Biochemist: The starting design is a 72-residue minibinder against the bacterial nitrogen regulatory protein P-II.

Target: MKLIVAVVQDEDADNLVDELVASQYRVTRISSTGSLLRTGNTSLLIGVEDSEVPRVLGIISQVCRRRTQVAVPYTPALEPGLLFLSDSFEVEVGGAVVFVLDVERFERL

Starting binder: SRENLPHGVEMEMDEVNEIATFSKGGVTFAVSMPYTIENIELAIDVAEEFIKDEDLRNTFVSALRRVLRALQ

A model of the two together, with the target as the first chain:
Amino acid sequence: MKLIVAVVQDEDADNLVDELVASQYRVTRISSTGSLLRTGNTSLLIGVEDSEVPRVLGIISQVCRRRTQVAVPYTPALEPGLLFLSDSFEVEVGGAVVFVLDVERFERL
Amino acid sequence: SRENLPHGVEMEMDEVNEIATFSKGGVTFAVSMPYTIENIELAIDVAEEFIKDEDLRNTFVSALRRVLRALQ
């Protein structure tokens, strides 16, 4: 049995959990009370059999694919009375950091 | 066969999923390509929190800090 620790962007976290739960994997979100207090990211724990690790990694990589999105900044108007056609800009979102750990050393749970 | 990691950590690229994997001692670390400073810092935090074997933890953290320095 393996423990998967996945850190993904908040934008992808709900979709990833939905996909994993739909595939009947057990998924736990890690609370921000630990040392993983990085804004904009969500940490997940996924316990799986060794044979399922490639499938879970595949799901994570597809849902959390690096991709370009268009962003419109929320800013107050800088020049009253002019057009508020502020430039949208492209941001790259997605990506994941994943650790796969052997759980045999920790029979406790 | 390029190695900049201490103690013989294996590296494998998965082009289909665009991830790099690093393995030693029953621990596998995977990260989306390309690396970012933020993702490597997160990987260090996860390694510190979840790798319980002290020698493996120190090995992965040391290797990740070398990657981090190369990005900075």

How does it sit?

Structural biologist: All structures and binding outcomes here are computed, not measured. The binder's fourth strand pairs with a target strand, its Thr28, Ala30 and Ser32 making backbone hydrogen bonds to target Val100, Val98 and Ala96. Its first helix covers a hydrophobic patch formed by target Val5, Val7, Leu36, Val97 and Phe99, with salt bridges to target Arg38.

Biochemist: Should I expect changing binder threonine 28 to tyrosine to leave binding intact, or alter it?

Structural biologist: Thr28 pairs with the backbone of target Val100, and the prediction is a change for the worse. The variant cannot be placed reliably, so I can only suggest that a small, beta-branched residue suits this strand better than a bulky ring.

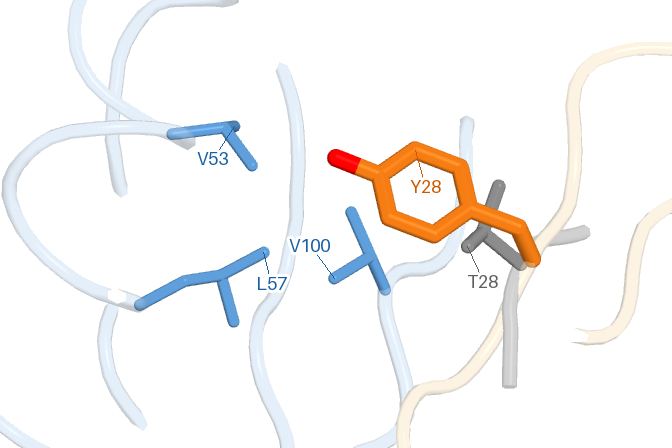
Threonine 28 to tyrosine, with the old side chain gray, the new one orange, and target Val53, Leu57 and Val100 blue. These views use one predicted model apiece and draw its polar contacts as dashes; only those that persist from model to model count as bonds in the text.

Biochemist: Binder Pro34, in a loop, grazes target Arg66. Which binds more tightly, the proline 34 to serine variant or the parent?

Structural biologist: The parent is predicted to. No dependable binding arrangement emerges with serine. Proline's rigidity may help hold the loop that follows the pairing strand.

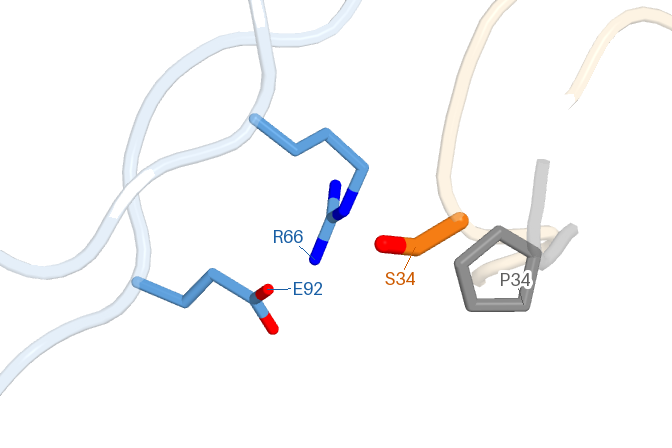
Proline 34 to serine, overlaid on the parent's pose, with target Arg66 and Glu92.

Biochemist: Leu42, in the binder's first helix, rests against target Val7 and Arg38. What does leucine 42 to phenylalanine do?

Structural biologist: It impairs predicted binding. The variant's placement is too uncertain to read contacts from, but the ring may be too large for this space.

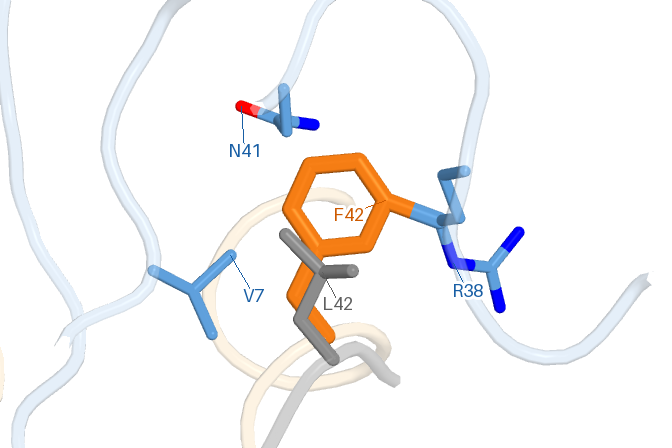
Leucine 42 to phenylalanine, with target Val7, Arg38 and Asn41.

Biochemist: On the binder's pairing strand, Phe29 contacts target Val97 and Phe99. Is phenylalanine 29 to leucine a gain, a loss or neutral?

Structural biologist: A predicted gain, and this variant becomes the parent. Leucine keeps only the contact with target Phe99, so added contact is not the explanation. Perhaps a smaller side chain lets the surrounding strand and helix settle more comfortably.

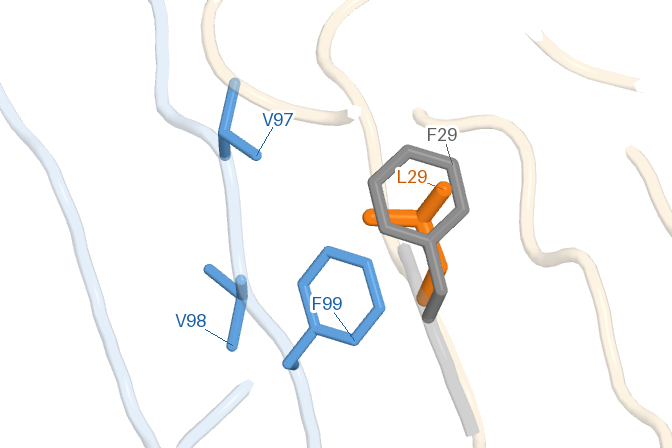
Phenylalanine 29 to leucine, with target Val97, Val98 and Phe99.

Biochemist: Is aspartate 45 to asparagine, in the binder's first helix, harmful or helpful?

Structural biologist: Asp45 touches target Ser35 and forms a salt bridge with target Arg38. The change is apparently neither, as modelled, so the parent stays. Asparagine has no lasting contact, and binder Leu42 loses touch with target Arg38. The salt bridge may be worth little, as is common where water competes for the charges.

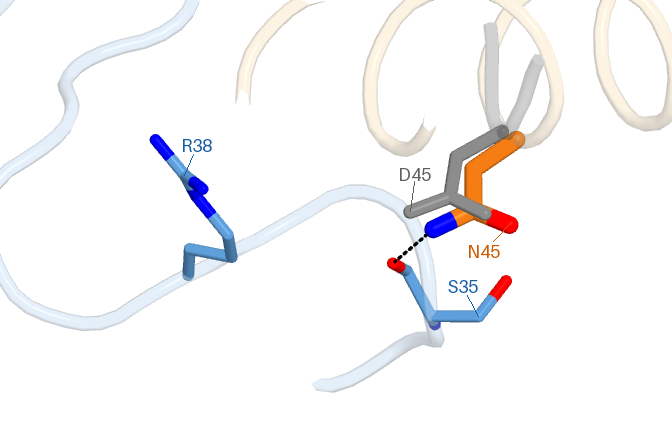
Aspartate 45 to asparagine, with target Ser35 and Arg38.

Biochemist: Gly25, in a binder loop, just reaches target Arg105. Does binding go down with glycine 25 to tryptophan?

Structural biologist: Yes, predicted binding falls. A hydrogen bond involving the backbone forms to target Arg105, but binder Asn17 loses contact with target Ser61. The loop may need glycine's flexibility or small size.

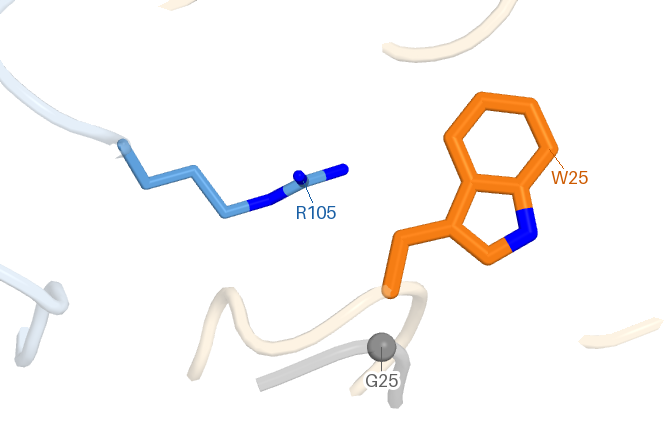
Glycine 25 to tryptophan, with target Arg105.

Biochemist: Leu56, in the binder's second helix, also brushes target Arg105. Would leucine 56 to lysine leave binding intact?

Structural biologist: It is expected to weaken it. Lysine finds no stable partner on the target. Binder Glu49 gains a hydrogen bond to target Thr33, but binder Asn17, Leu42 and Phe50 lose their packing against target Ser61, Arg38 and Leu101, respectively. Such scattered effects suggest that leucine supports the binder's own fold.

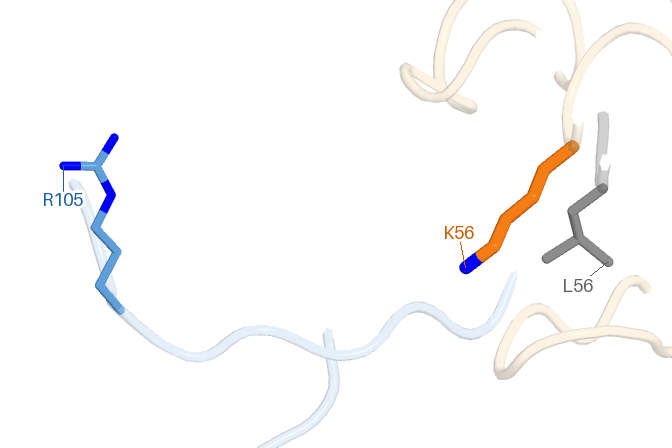
Leucine 56 to lysine, with target Arg105.

Biochemist: The binder's loop residue Lys52 makes a salt bridge with target Glu107. Which binds more tightly, the parent or the lysine 52 to phenylalanine variant?

Structural biologist: Neither; they look equivalent in the predictions, and the parent is kept. Phenylalanine does not settle against the target, while binder Leu42 and Phe50 lose contact with target Arg38 and Leu36, respectively. This salt bridge also seems dispensable.

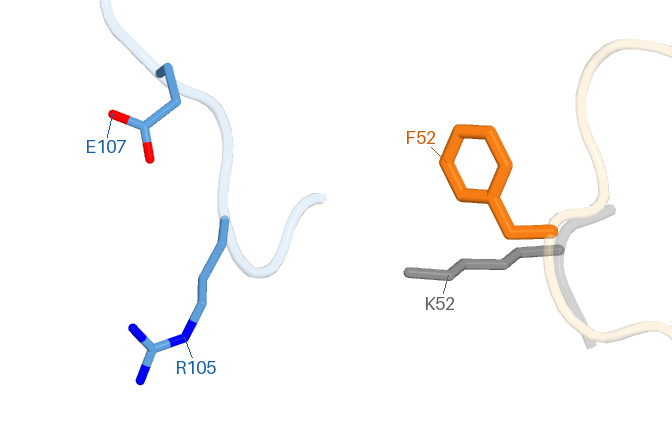
Lysine 52 to phenylalanine, with target Arg105 and Glu107.

Biochemist: Binder Leu29 lies against target Phe99. What does leucine 29 to isoleucine do?

Structural biologist: It leaves computed binding about the same, so leucine stays. Isoleucine still meets target Phe99, and binder Leu42 picks up target Val97. Either medium-sized aliphatic residue seems to fit here better than the original ring.

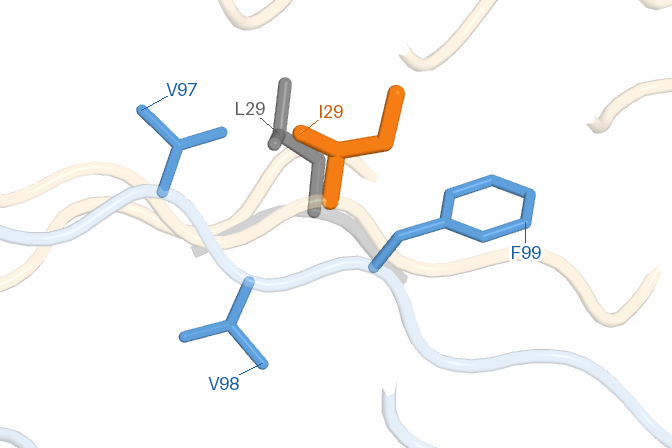
Leucine 29 to isoleucine, with target Val97, Val98 and Phe99.

Biochemist: How would you label phenylalanine 50 to aspartate: gain, loss or neutral?

Structural biologist: Phe50, at the end of the binder's first helix, nestles among target Val5, Leu36, Leu101, Phe106 and Leu109. The change is a large predicted loss. Aspartate only skims target Val5, and although binder Asp45 gains contact with target Leu36, binder Leu42 loses target Arg38. The likely cost is emptying a hydrophobic pocket and putting a charge beside it.

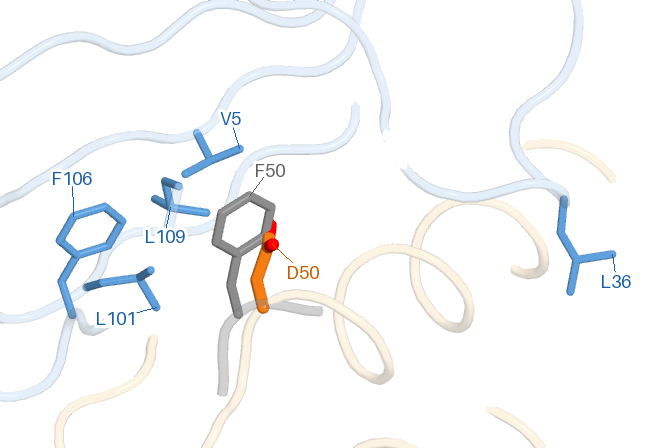
Phenylalanine 50 to aspartate, with target Val5, Leu36, Leu101, Phe106 and Leu109.

Biochemist: Val27, on the binder's pairing strand, touches target Phe99 and Leu101. Does valine 27 to tryptophan help or harm?

Structural biologist: It harms, going by the prediction. Tryptophan keeps target Leu101 but loses Phe99, and binder Phe50 also parts from target Leu101. The large ring may crowd a useful neighbour.

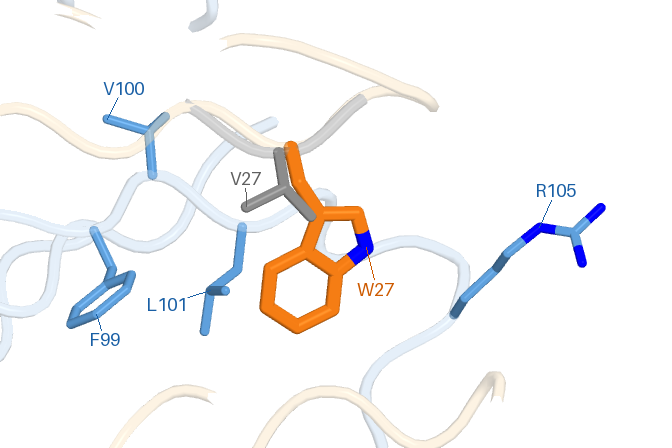
Valine 27 to tryptophan, with target Phe99, Val100, Leu101 and Arg105.

Biochemist: Val16, in a binder loop, has no persistent contact with the target. Does binding drop with valine 16 to isoleucine?

Structural biologist: No, it is predicted to stay level, and the change is not kept. Isoleucine makes no lasting contact either, so its extra carbon presumably has nothing to bury against.

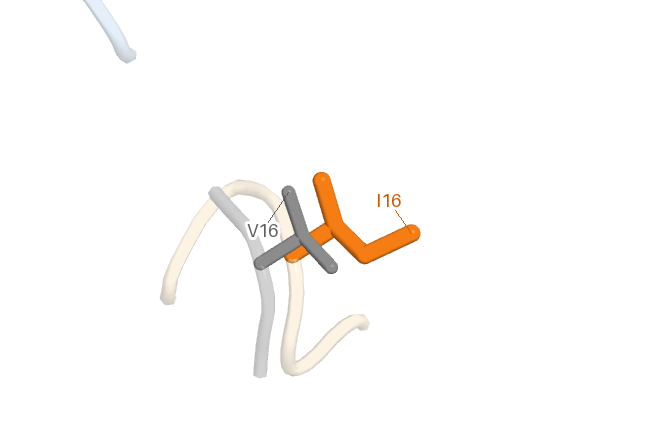
Valine 16 to isoleucine, with no target residue near enough to draw.

Biochemist: Glu38, in the binder's first helix, lightly touches target Asn41. Should I expect glutamate 38 to histidine to alter binding?

Structural biologist: Yes, for the worse, as modelled. Histidine hydrogen-bonds to target Asn41, but binder Phe50 loses target Leu101. The new bond may not repay the lost packing or negative charge, though the contacts do not settle the cause.

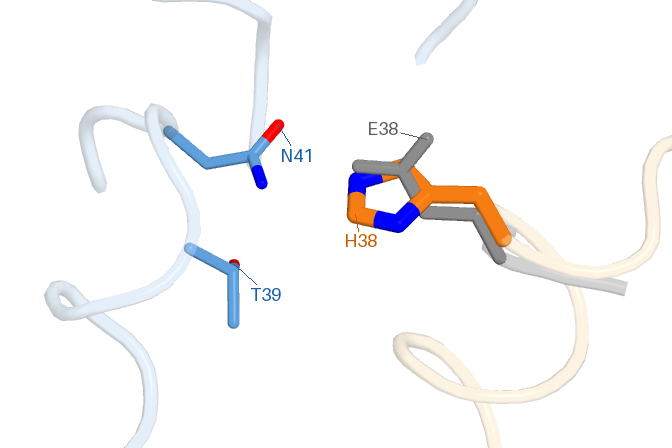
Glutamate 38 to histidine, with target Thr39 and Asn41.

Biochemist: The binder's loop residue Asp53 has a glancing contact with target Arg105. Does the aspartate 53 to glutamine variant or the parent bind more tightly?

Structural biologist: The predictions put them about even, so the parent remains. Glutamine has no regular contact with the target, suggesting that this peripheral position contributes little.

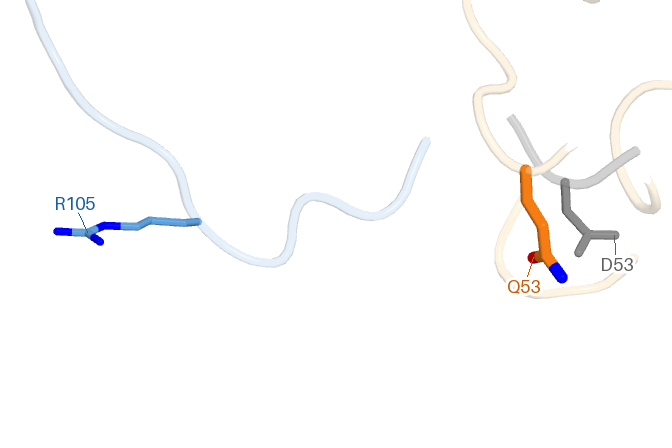
Aspartate 53 to glutamine, with target Arg105.

Biochemist: Binder Leu42 still sits against target Val7 and Arg38. What is the effect of leucine 42 to isoleucine?

Structural biologist: It enhances predicted binding, and the change joins Leu29 in the new parent. Isoleucine retains those contacts and adds target Val97. Since phenylalanine fares worse here, shape probably matters more than bulk, with branching near the backbone suiting this patch.

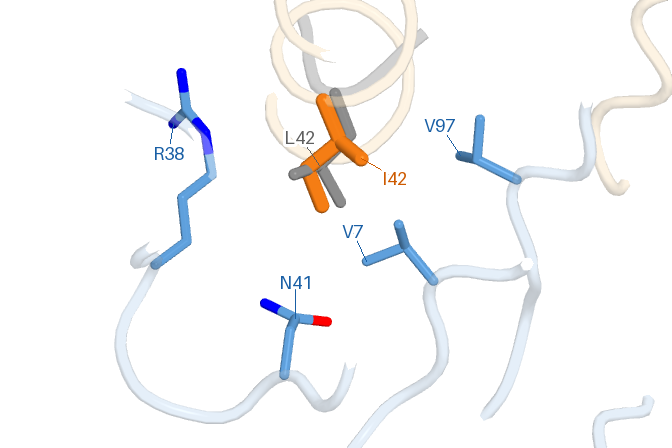
Leucine 42 to isoleucine, with target Val7, Arg38, Asn41 and Val97.

Biochemist: Is serine 32 to isoleucine, on the binder's pairing strand, a gain, a loss or neutral?

Structural biologist: Ser32 touches target Arg66 and Gly95, and bonds to the backbone of target Ala96 through both its own backbone and its hydroxyl. The change is a large predicted gain and is carried forward. Isoleucine lies against target Val97, and the binder shifts. Its Leu29 replaces Thr28 in pairing with target Val100, its Ala30 meets target Phe99, and its Glu18 forms a salt bridge with target Arg66. Binder Val27 leaves target Phe99 and Leu101. A hydrophobic, strand-favouring residue here may stabilize a pairing that is offset by one residue and fits better overall.

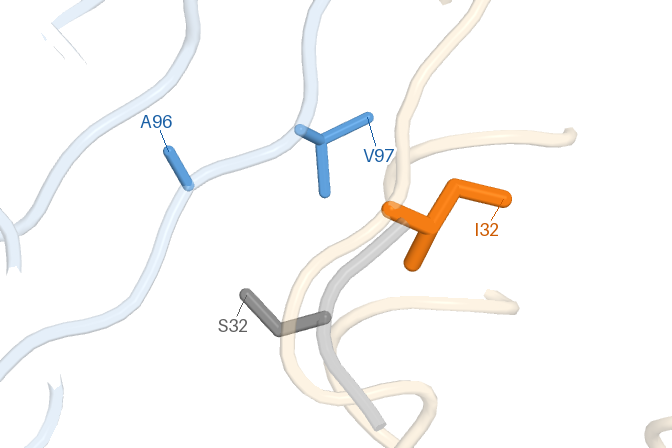
Serine 32 to isoleucine, with the old binder overlaid on the new pose beside target Ala96 and Val97.

Biochemist: In this parent, binder Lys52 has no sustained contact with the target. Does lysine 52 to glutamine lower binding?

Structural biologist: No, computed binding holds level, and lysine stays. Glutamine does not engage the target either, consistent with this loop position tolerating quite different side chains.

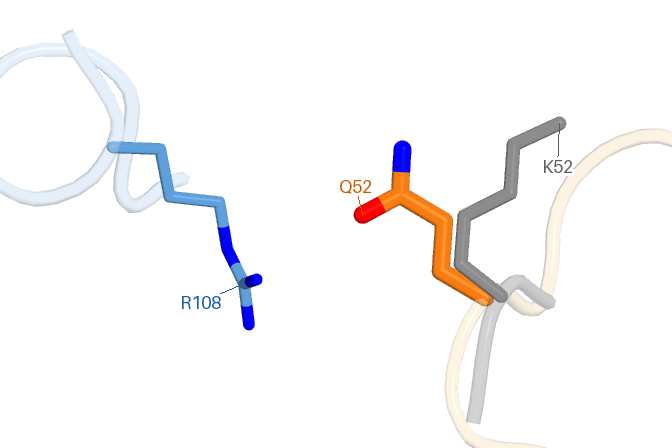
Lysine 52 to glutamine, with target Arg108.

Biochemist: Which design comes out best overall?

Structural biologist: The one combining phenylalanine 29 to leucine, leucine 42 to isoleucine and serine 32 to isoleucine. It is predicted to bind far better than the start, with a confidently modelled interface.

Its sequence: SRENLPHGVEMEMDEVNEIATFSKGGVTLAVIMPYTIENIEIAIDVAEEFIKDEDLRNTFVSALRRVLRALQ

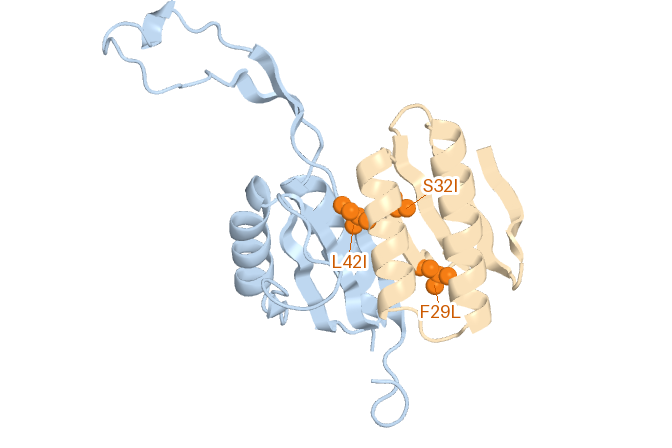
The whole final complex, with the target pale blue, the binder pale orange and side chains that differ from the start as orange spheres.

Biochemist: What does this target want from a binder?

Structural biologist: The predictions favor a paired strand backed by closely fitting hydrophobic side chains. Binder Leu29, Val31 and Met33 make backbone hydrogen bonds to target Val100, Val98 and Ala96. Isoleucines at binder positions 32 and 42 meet target Val97, while binder Ala30, Ala43, Val46, Ala47, Ile51 and Phe60 surround target Phe99. Binder Phe50 supplies a large hydrophobic group against target Val5, Leu36, Leu45 and Leu101, and position 29 prefers leucine or isoleucine to phenylalanine.

In the binder, the predictions argue against aspartate at 50, lysine at 56, histidine at 38, serine in place of Pro34, and large aromatic rings at 25, 27, 28 or 42. The salt bridges from positions 45 and 52 appear to matter little. Most of these comparisons precede the strand's shift and may not all carry over, but they favor hydrophobic fit over added bulk or extra polar bonds at the rim.